Client: My target is 2-iminobutanoate/2-iminopropanoate deaminase from Alphaproteobacteria: MKRISTGSPFEKSLGYSRAIAKGGWCFVSGVTGYDYNTMEMPEGIADQARNCFATIRAVLSEAGFALEDVVRVQYTVVDGVLVQELAPALGEAFGDIRPAATMVIAGLIRPEMLVEIEVTAFKG

The starting antibody Fv is: VH: QVQLVQSGAEVKKPGASVKVSCKASGYTFTDSVIHWVRQAPGQGLEWVGWISPESGFAFYAQKFRGRVTMTRDTSISTAYMELSRLRSDDTAVYYCAREPIVRRKSPGALDPWGRGTLVTVSS VL: QAVLTQPPSVSGAPGQRVTISCTGSSSNIGKIKLVHWYQQLPGTAPKLLIYEFNKRPSGVPDRFSGSKSGTSASLAITGLQAEDEADYYCQSILGPFFQPVFGGGTQLTVL

Backbone model:
């Protein structure tokens, strides 16, 4: 079992990892749309999702996986009116991969967060 | 311009509760996060928690979970912090502070702060 | 416990330059990604002085500046004035819930 960590003390106190790789699987914790280089959140949901996928790609690569290995995705979107704006970013990332997907409308922990993306990858 | 006006000083006995208010003006209340930070006499700053006025979701420092409740009333642009089962070491100035939500800016900067509410807990 | 370490005190004469360090003490914050600075004058609330390592809000004089290096950030005050006598706090954030973490504070004395 390989644990991918950001090194945050929150991982211990809240009991989570950035990702877990085990037995050909990689489980990536939910990712929001912050840009790691600037620590800024883009205003629009599509650019937030693109940042989510950039982070997901980096985490998967550290674990020995690629976005093409993703078999399951969950999207949490704060408001259904944003889904049309979000859709192009989803198609850019997953149009050819087409993992099994769930999308829910629910609140996120901070007001600037419009989308959170959670993925599971498999290499078998 | 942007102001956070807090309720007045409180004197409490151990075991009581206190509810401090923070009224915002000069900006759209739901476009921010409100933090509560306390400072015991002669000590540094200690984060208590934050609340999103838009959703009402609050997140508390682990030390205060179970004793603190943060709420808001968006119709009067006011955030509240209630701390229960008070002890003498809860004596502190309690500040509210705004975290503005702005495009392409990093989170966590607190501007402005309220003037603080002194809560004194003595037996 | 997240730890940002500041010197407890610094001093300088009027007109001099002083610096205040803010150092992360764990590998988790070994490369500090975000630091803000606050000034707290005696008897008053903290005031945002510097955000995102080196940016000044409107109304903050340019004799206040910030910088970063690896696991550390620094606040510099040039042309030191008597009214700069205050406590100074650095602040970062942690985890997915954006919990603020404050340094222990630095008391600046103007001699």
């Amino acid at each position: 079992m390989k644990r991918i960590s950001t090194g945050s003390p929150f991982e211990k106190s809240l009991g989570y990892s950035r990702a877990i790789a085990k037995g050909g699987w990689c489980f990536v914790s939910g990712v929001t749309g912050y840009d790691y280089n600037t620590m800024e959140m883009p205003e629009g949901i599509a650019d937030q999702a693109r940042n989510c996928f950039a982070t997901i790609r980096a985490v998967l690569s550290e674990a020995g996986f690629a976005l093409e290995d993703v078999v399951r995705v969950q999207y949490t979107v704060v408001d259904g009116v944003l889904v049309q704006e979000l859709a192009p970013a989803l198609g850019e990332a997953f149009g050819d991969i087409r993992p099994a997907a769930t999308m829910v409308i629910a609140g996120l922990i901070r007001p600037e967060m419009l989308v959170e993306i959670e993925v599971t990858a498999f290499k078998g | 311009q942007v102001q956070l006006v807090q309720s007045g000083a409180e004197v409490k006995k151990p075991g009581a509760s206190v509810k401090v208010s923070c009224k915002a003006s000069g900006y759209t209340f739901t476009d921010s996060v409100i933090h509560w930070v306390r400072q015991a006499p002669g000590q540094g700053l200690e984060w208590v928690g934050w609340i999103s006025p838009e959703s009402g979701f609050a997140f508390y420092a682990q030390k205060f979970r179970g004793r603190v409740t943060m709420t808001r009333d968006t119709s009067i642009s006011t955030a509240y912090m209630e701390l229960s089962r008070l002890r003498s070491d809860d004596t502190a100035v309690y500040y509210c502070a705004r975290e503005p939500i702005v495009r392409r800016k990093s989170p966590g900067a607190l501007d402005p702060w309220g003037r603080g509410t002194l809560v004194t807990v003595s037996s | 416990q997240a730890v940002l370490t500041q010197p407890p005190s610094v001093s300088g004469a009027p007109g001099q330059r002083v610096t205040i360090s803010c150092t992360g003490s764990s590998s988790n914050i070994g490369k500090i990604k975000l630091v803000h600075w606050y000034q707290q004058l005696p008897g008053t609330a903290p005031k945002l002085l510097i955000y995102e390592f080196n940016k000044r809000p409107s109304g903050v004089p340019d004799r206040f500046s910030g910088s970063k290096s690896g696991t550390s950030a620094s606040l510099a005050i040039t042309g030191l004035q008597a009214e700069d006598e205050a406590d100074y706090y650095c602040q970062s954030i942690l985890g997915p819930f954006f919990q603020p973490v404050f340094g222990g504070g630095t008391q600046l004395t103007v001699l």

Where do they meet?

Consultant: Mostly at the target's loops around Met39 and Arg110, and its helical Phe10 and Leu14. All structures and binding outcomes here are computed, not measured. Binder residues carry VH or VL, unlabelled residues are the target's, and numbering is sequential along each chain.

Client: What's the likely effect of VL K33W with VL P96Q?

Consultant: Likely a loss in binding. VL Lys33 grazes Tyr36 and Met39, while VL Pro96 rests against Phe10 and Tyr16. The variant cannot be placed reliably, so contacts don't explain the loss.

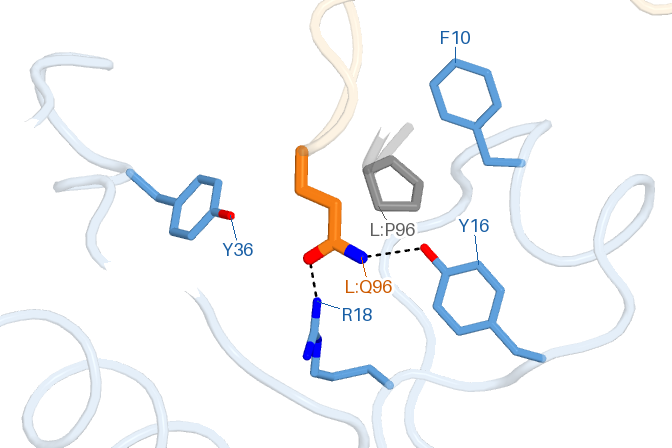
VL P96Q near Phe10, Tyr16, Arg18 and Tyr36, with the old side chain gray, the new orange and target residues blue. Here and below, any dashes link polar atoms that lie close in one sampled model; the text goes by what most predictions agree on, which may be fewer bonds.

Client: Could you say whether VH S52G with VH I101R is favourable?

Consultant: No, it's predicted to be unfavourable. VH position 52 stays marginal, but arginine gives up VH Ile101's packing against Pro111 and Glu112, forming no steady salt bridge in exchange.

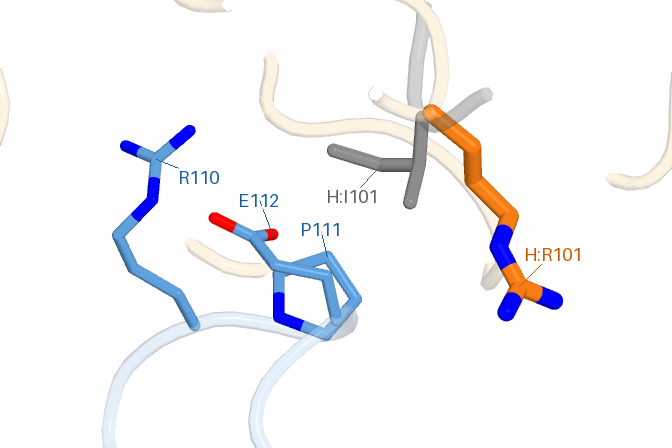
VH I101R beside Arg110, Pro111 and Glu112.

Client: Can VH S106K with VL P96D out-bind the starting design?

Consultant: Yes, in the predictions, and it becomes the incumbent. VL Asp96 trades proline's packing for hydrogen bonds to Tyr16 and Tyr36 and a salt bridge with Arg18. That polar match plausibly outweighs losing VH Ser106's hydrogen bond to the Thr38 backbone, though neither substitution is tested alone.

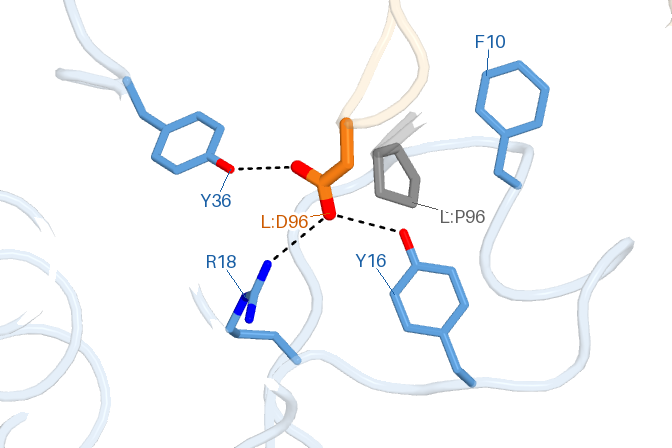
VL P96D among Phe10, Tyr16, Arg18 and Tyr36.

Client: Tell me plainly whether VH S52N, V102R and K106S with VL D96P help or harm.

Consultant: They harm predicted binding. VH Asn52 meets Pro111, while VH positions 102 and 106 hold no steady contact. Restoring VL Pro96 removes the aspartate's polar network, a plausible cause.

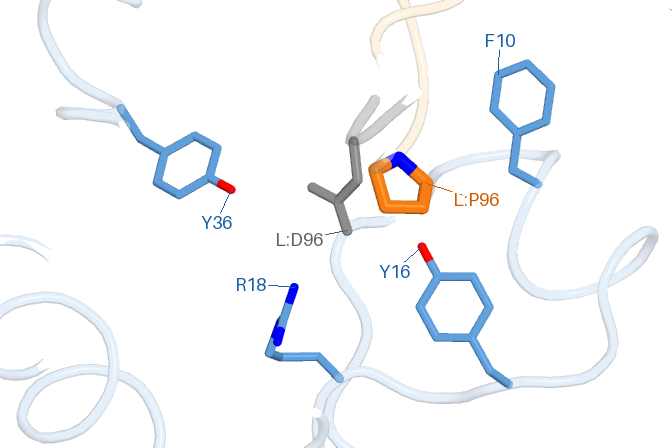
VL D96P among Phe10, Tyr16, Arg18 and Tyr36.

Client: What's the likely effect of VH R104K with VL F98L?

Consultant: Likely a gain, and both carry forward. VL Leu98 keeps phenylalanine's partners, Tyr34, Met39 and Arg110, while VH Lys104 drops arginine's glancing contacts with Glu40, Met41 and Glu43. The contacts offer no clear reason for the gain.

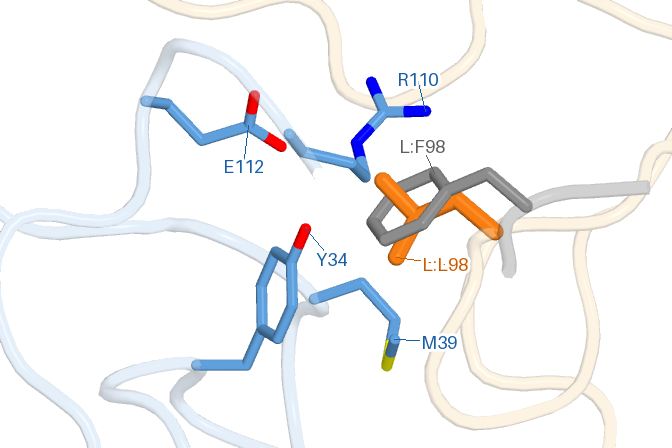
VL F98L beside Tyr34, Met39 and Arg110.

Client: Is VH P107G with VL L98F a favourable change?

Consultant: No, it's modelled as unfavourable. VL position 98 keeps its partners, but VH Pro107's packing against Met39 and Glu40 disappears, as does VL Asp96's hydrogen bond to Tyr36. Glycine may also loosen CDR-H3.

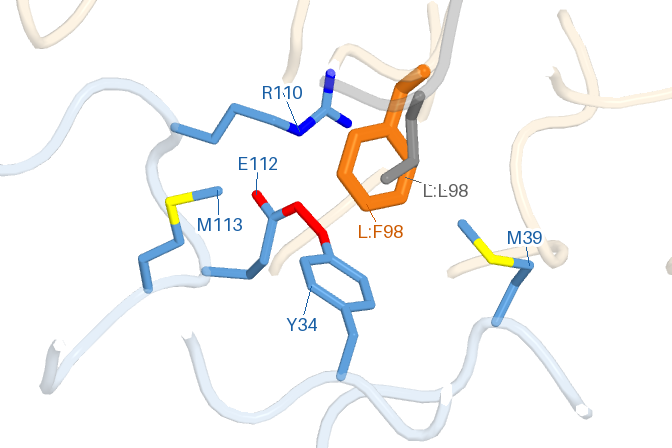
VL L98F beside Tyr34, Met39 and Arg110.

Client: Can VH V33W with VH E99Y out-bind the incumbent?

Consultant: No, it's predicted to fall far short. VH Val33 sits against Pro111, and VH Glu99 forms a salt bridge with Arg110. The variant has no dependable placement, so crowding and lost charge pairing are only inferences.

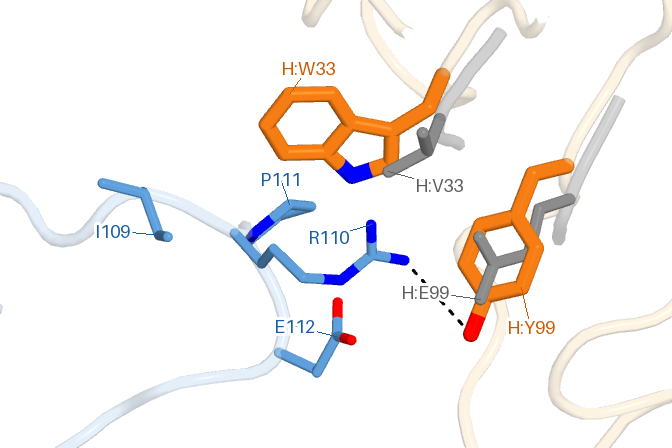
VH V33W and E99Y near Ile109, Arg110, Pro111 and Glu112.

Client: Plainly, do VL I93Y and Q99W help or harm?

Consultant: They harm computed binding. VL Trp99 keeps glutamine's Phe10 contact and adds Leu14, but VL Tyr93 loses isoleucine's hold on Met39, and VH Phe59 leaves Phe10. The larger rings may disturb existing packing.

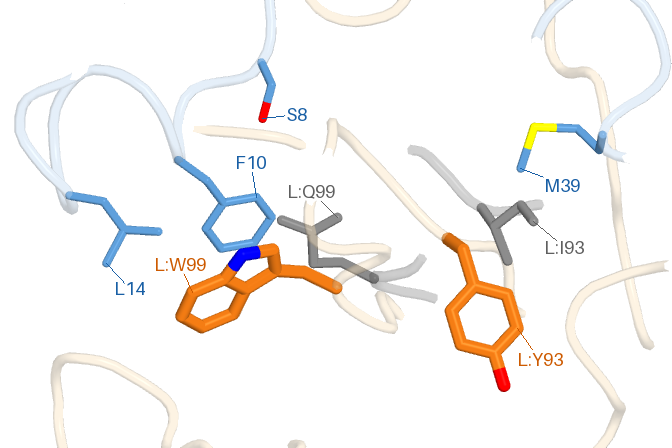
VL Q99W and I93Y with Ser8, Phe10, Leu14 and Met39.

Client: What should I expect from VL K33S with VL L98W?

Consultant: Likely a loss. VL Lys33 lies against Asn37, whereas serine only skims that loop. VL Trp98 adds bulk without new partners, so it may offer little compensation.

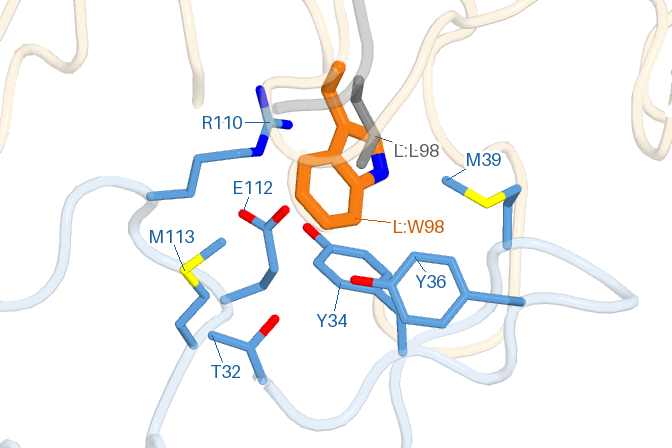
VL L98W near Tyr34, Tyr36, Met39 and Arg110.

Client: Is VH E99Y with VL L34Y, L98D and Q99V favourable?

Consultant: No, the prediction is unfavourable. The binder docks differently. VH Tyr99 meets Gly7, and the Arg110 salt bridge is gone. VL Tyr34 meets Phe10 and VL Asp98 meets Thr6 and Ser8, both leaving Met39, while VL position 99 moves from Phe10 to Tyr36 and Met39. Removing a charge pair and hydrophobic packing together may unseat the original arrangement.

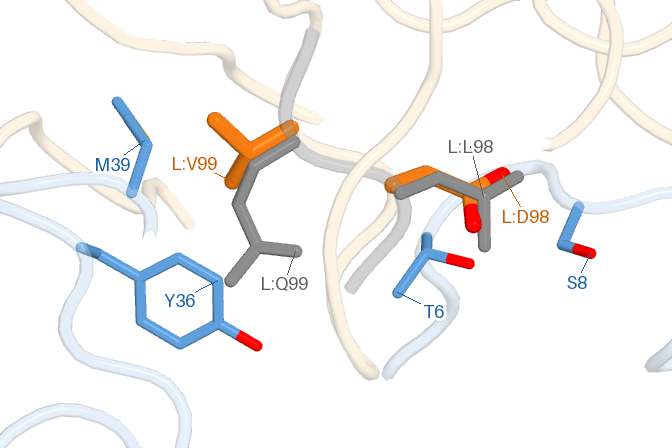
VL L98D and Q99V near Thr6, Ser8, Tyr36 and Met39, with the old binder laid onto the new pose.

Client: Can VH S52G with VH F59Y beat the incumbent?

Consultant: No, its predicted binding falls far short. VH Tyr59 still contacts Phe10 and Leu14, VH Gly52 loses a faint touch on Pro111, and VH Pro107 leaves Glu40. That hardly explains so large a drop, although burying a hydroxyl or loosening CDR-H2 could contribute.

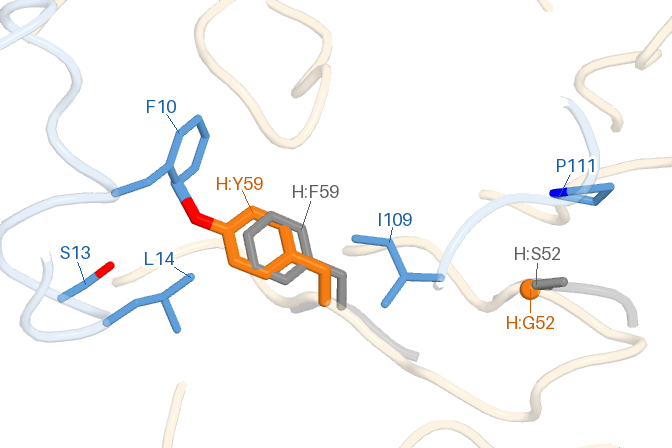
VH F59Y and S52G with Phe10, Leu14, Ile109 and Pro111.

Client: Tell me whether VH S32V with VL K33H helps or harms.

Consultant: It's expected to harm. VH position 32 still only brushes Pro111. VL His33 exchanges Asn37 packing for a hydrogen bond to the Tyr36 backbone, and further contacts appear elsewhere, leaving the loss unexplained.

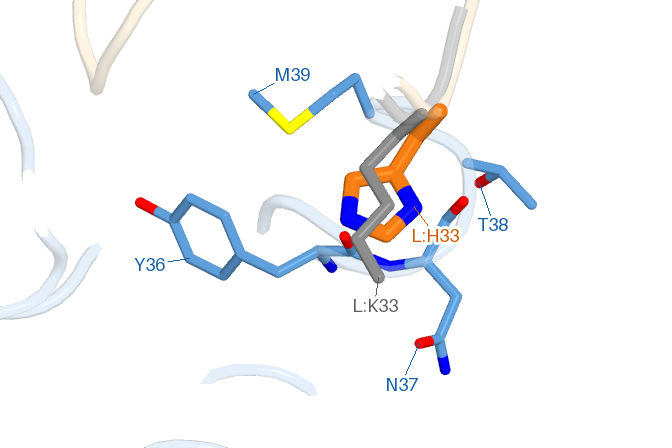
VL K33H beside Tyr36, Asn37, Thr38 and Met39.

Client: What's the likely effect of VH S52N, I101P and K105G with VL L98F?

Consultant: Likely a gain, giving a new incumbent. VH Asn52 turns serine's faint contacts into Pro111 packing and a hydrogen bond to the Ile109 backbone. VH Pro101 gives up isoleucine's contacts, VH position 105 stays unengaged, and VL Phe98 keeps leucine's partners.

The binder shifts, bringing VH Val102 against Glu112, while VH Arg103 meets Met41 and hydrogen-bonds to the Glu112 backbone. Proline and glycine may reshape CDR-H3, but this round isolates no substitution, and both VH S52N and VL L98F also appear in losing combinations.

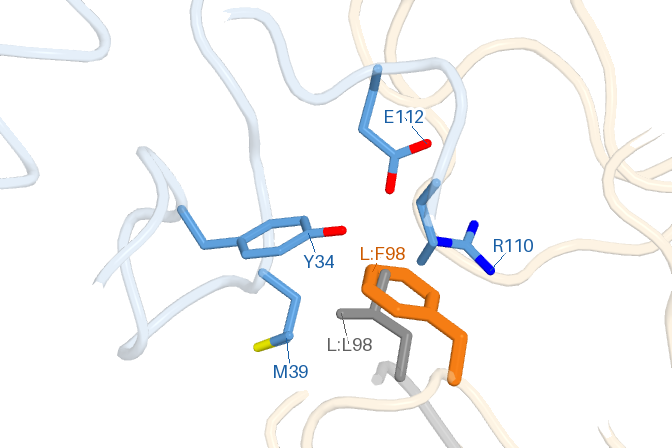
VL L98F with Tyr34, Met39, Arg110 and Glu112.

Client: Would VH D31S with VL Q99A be favourable?

Consultant: It's predicted to be neutral, so the incumbent stays. VH position 31 grazes Pro111 either way, and VL Ala99 still reaches Phe10, suggesting that glutamine's amide is dispensable.

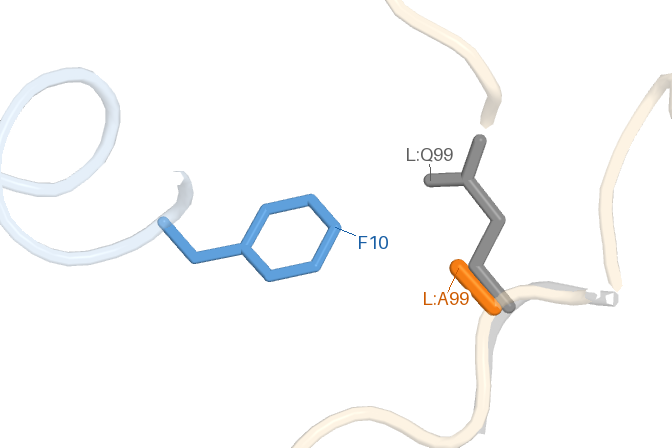
VL Q99A beside Phe10.

Client: Can VH V33L with VH P100V out-bind the incumbent?

Consultant: No, it's modelled to fall short. VH Leu33 retains Pro111, and VH position 100 has no steady contact before or after. Despite gains elsewhere, VH Arg103 loses Met41, Glu43 and its Glu112 hydrogen bond, perhaps because CDR-H3 rearranges.

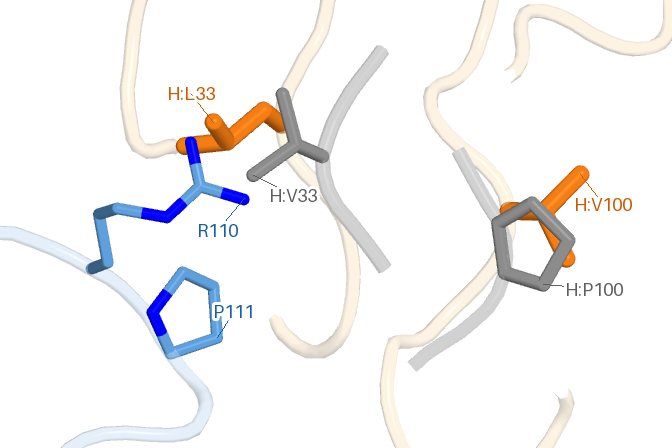
VH V33L and P100V near Arg110 and Pro111.

Client: Which design comes out best?

Consultant: The one from round thirteen, carrying VH S52N, I101P, R104K, K105G and S106K with VL P96D. Its predicted binding is far better than the start's, with moderate confidence in the interface.

Its sequence is: VH: QVQLVQSGAEVKKPGASVKVSCKASGYTFTDSVIHWVRQAPGQGLEWVGWINPESGFAFYAQKFRGRVTMTRDTSISTAYMELSRLRSDDTAVYYCAREPPVRKGKPGALDPWGRGTLVTVSS VL: QAVLTQPPSVSGAPGQRVTISCTGSSSNIGKIKLVHWYQQLPGTAPKLLIYEFNKRPSGVPDRFSGSKSGTSASLAITGLQAEDEADYYCQSILGDFFQPVFGGGTQLTVL

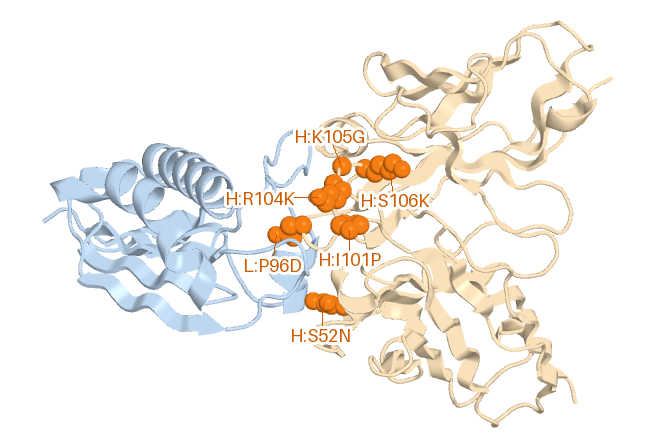
The final complex, with the target pale blue, the binder pale orange and side chains differing from the start as orange spheres.

Client: So what does this target want from a binder?

Consultant: The predictions favour an acid at VH 99 for Arg110, compact VH Val33 against Pro111, and VH Asn52 for the Ile109 backbone. They favour aspartate at VL 96, which ends up hydrogen-bonded to Ser8 and Tyr16, and basic VH Arg103 and Lys104 near Glu43.

Aromatics supply much of the packing: VH Trp50 on Arg110, VH Phe57 on Ile109, and VH Phe59 and VL Phe97 on Phe10. Met39 suits nonpolar neighbours such as VH Pro107, VL Ile93, and leucine or phenylalanine at VL 98.

They argue against enlarging VH Val33, replacing VH Glu99 or VL Lys33, and putting glycine at VH 52 or 107, though each warning rests on substitutions made in combination.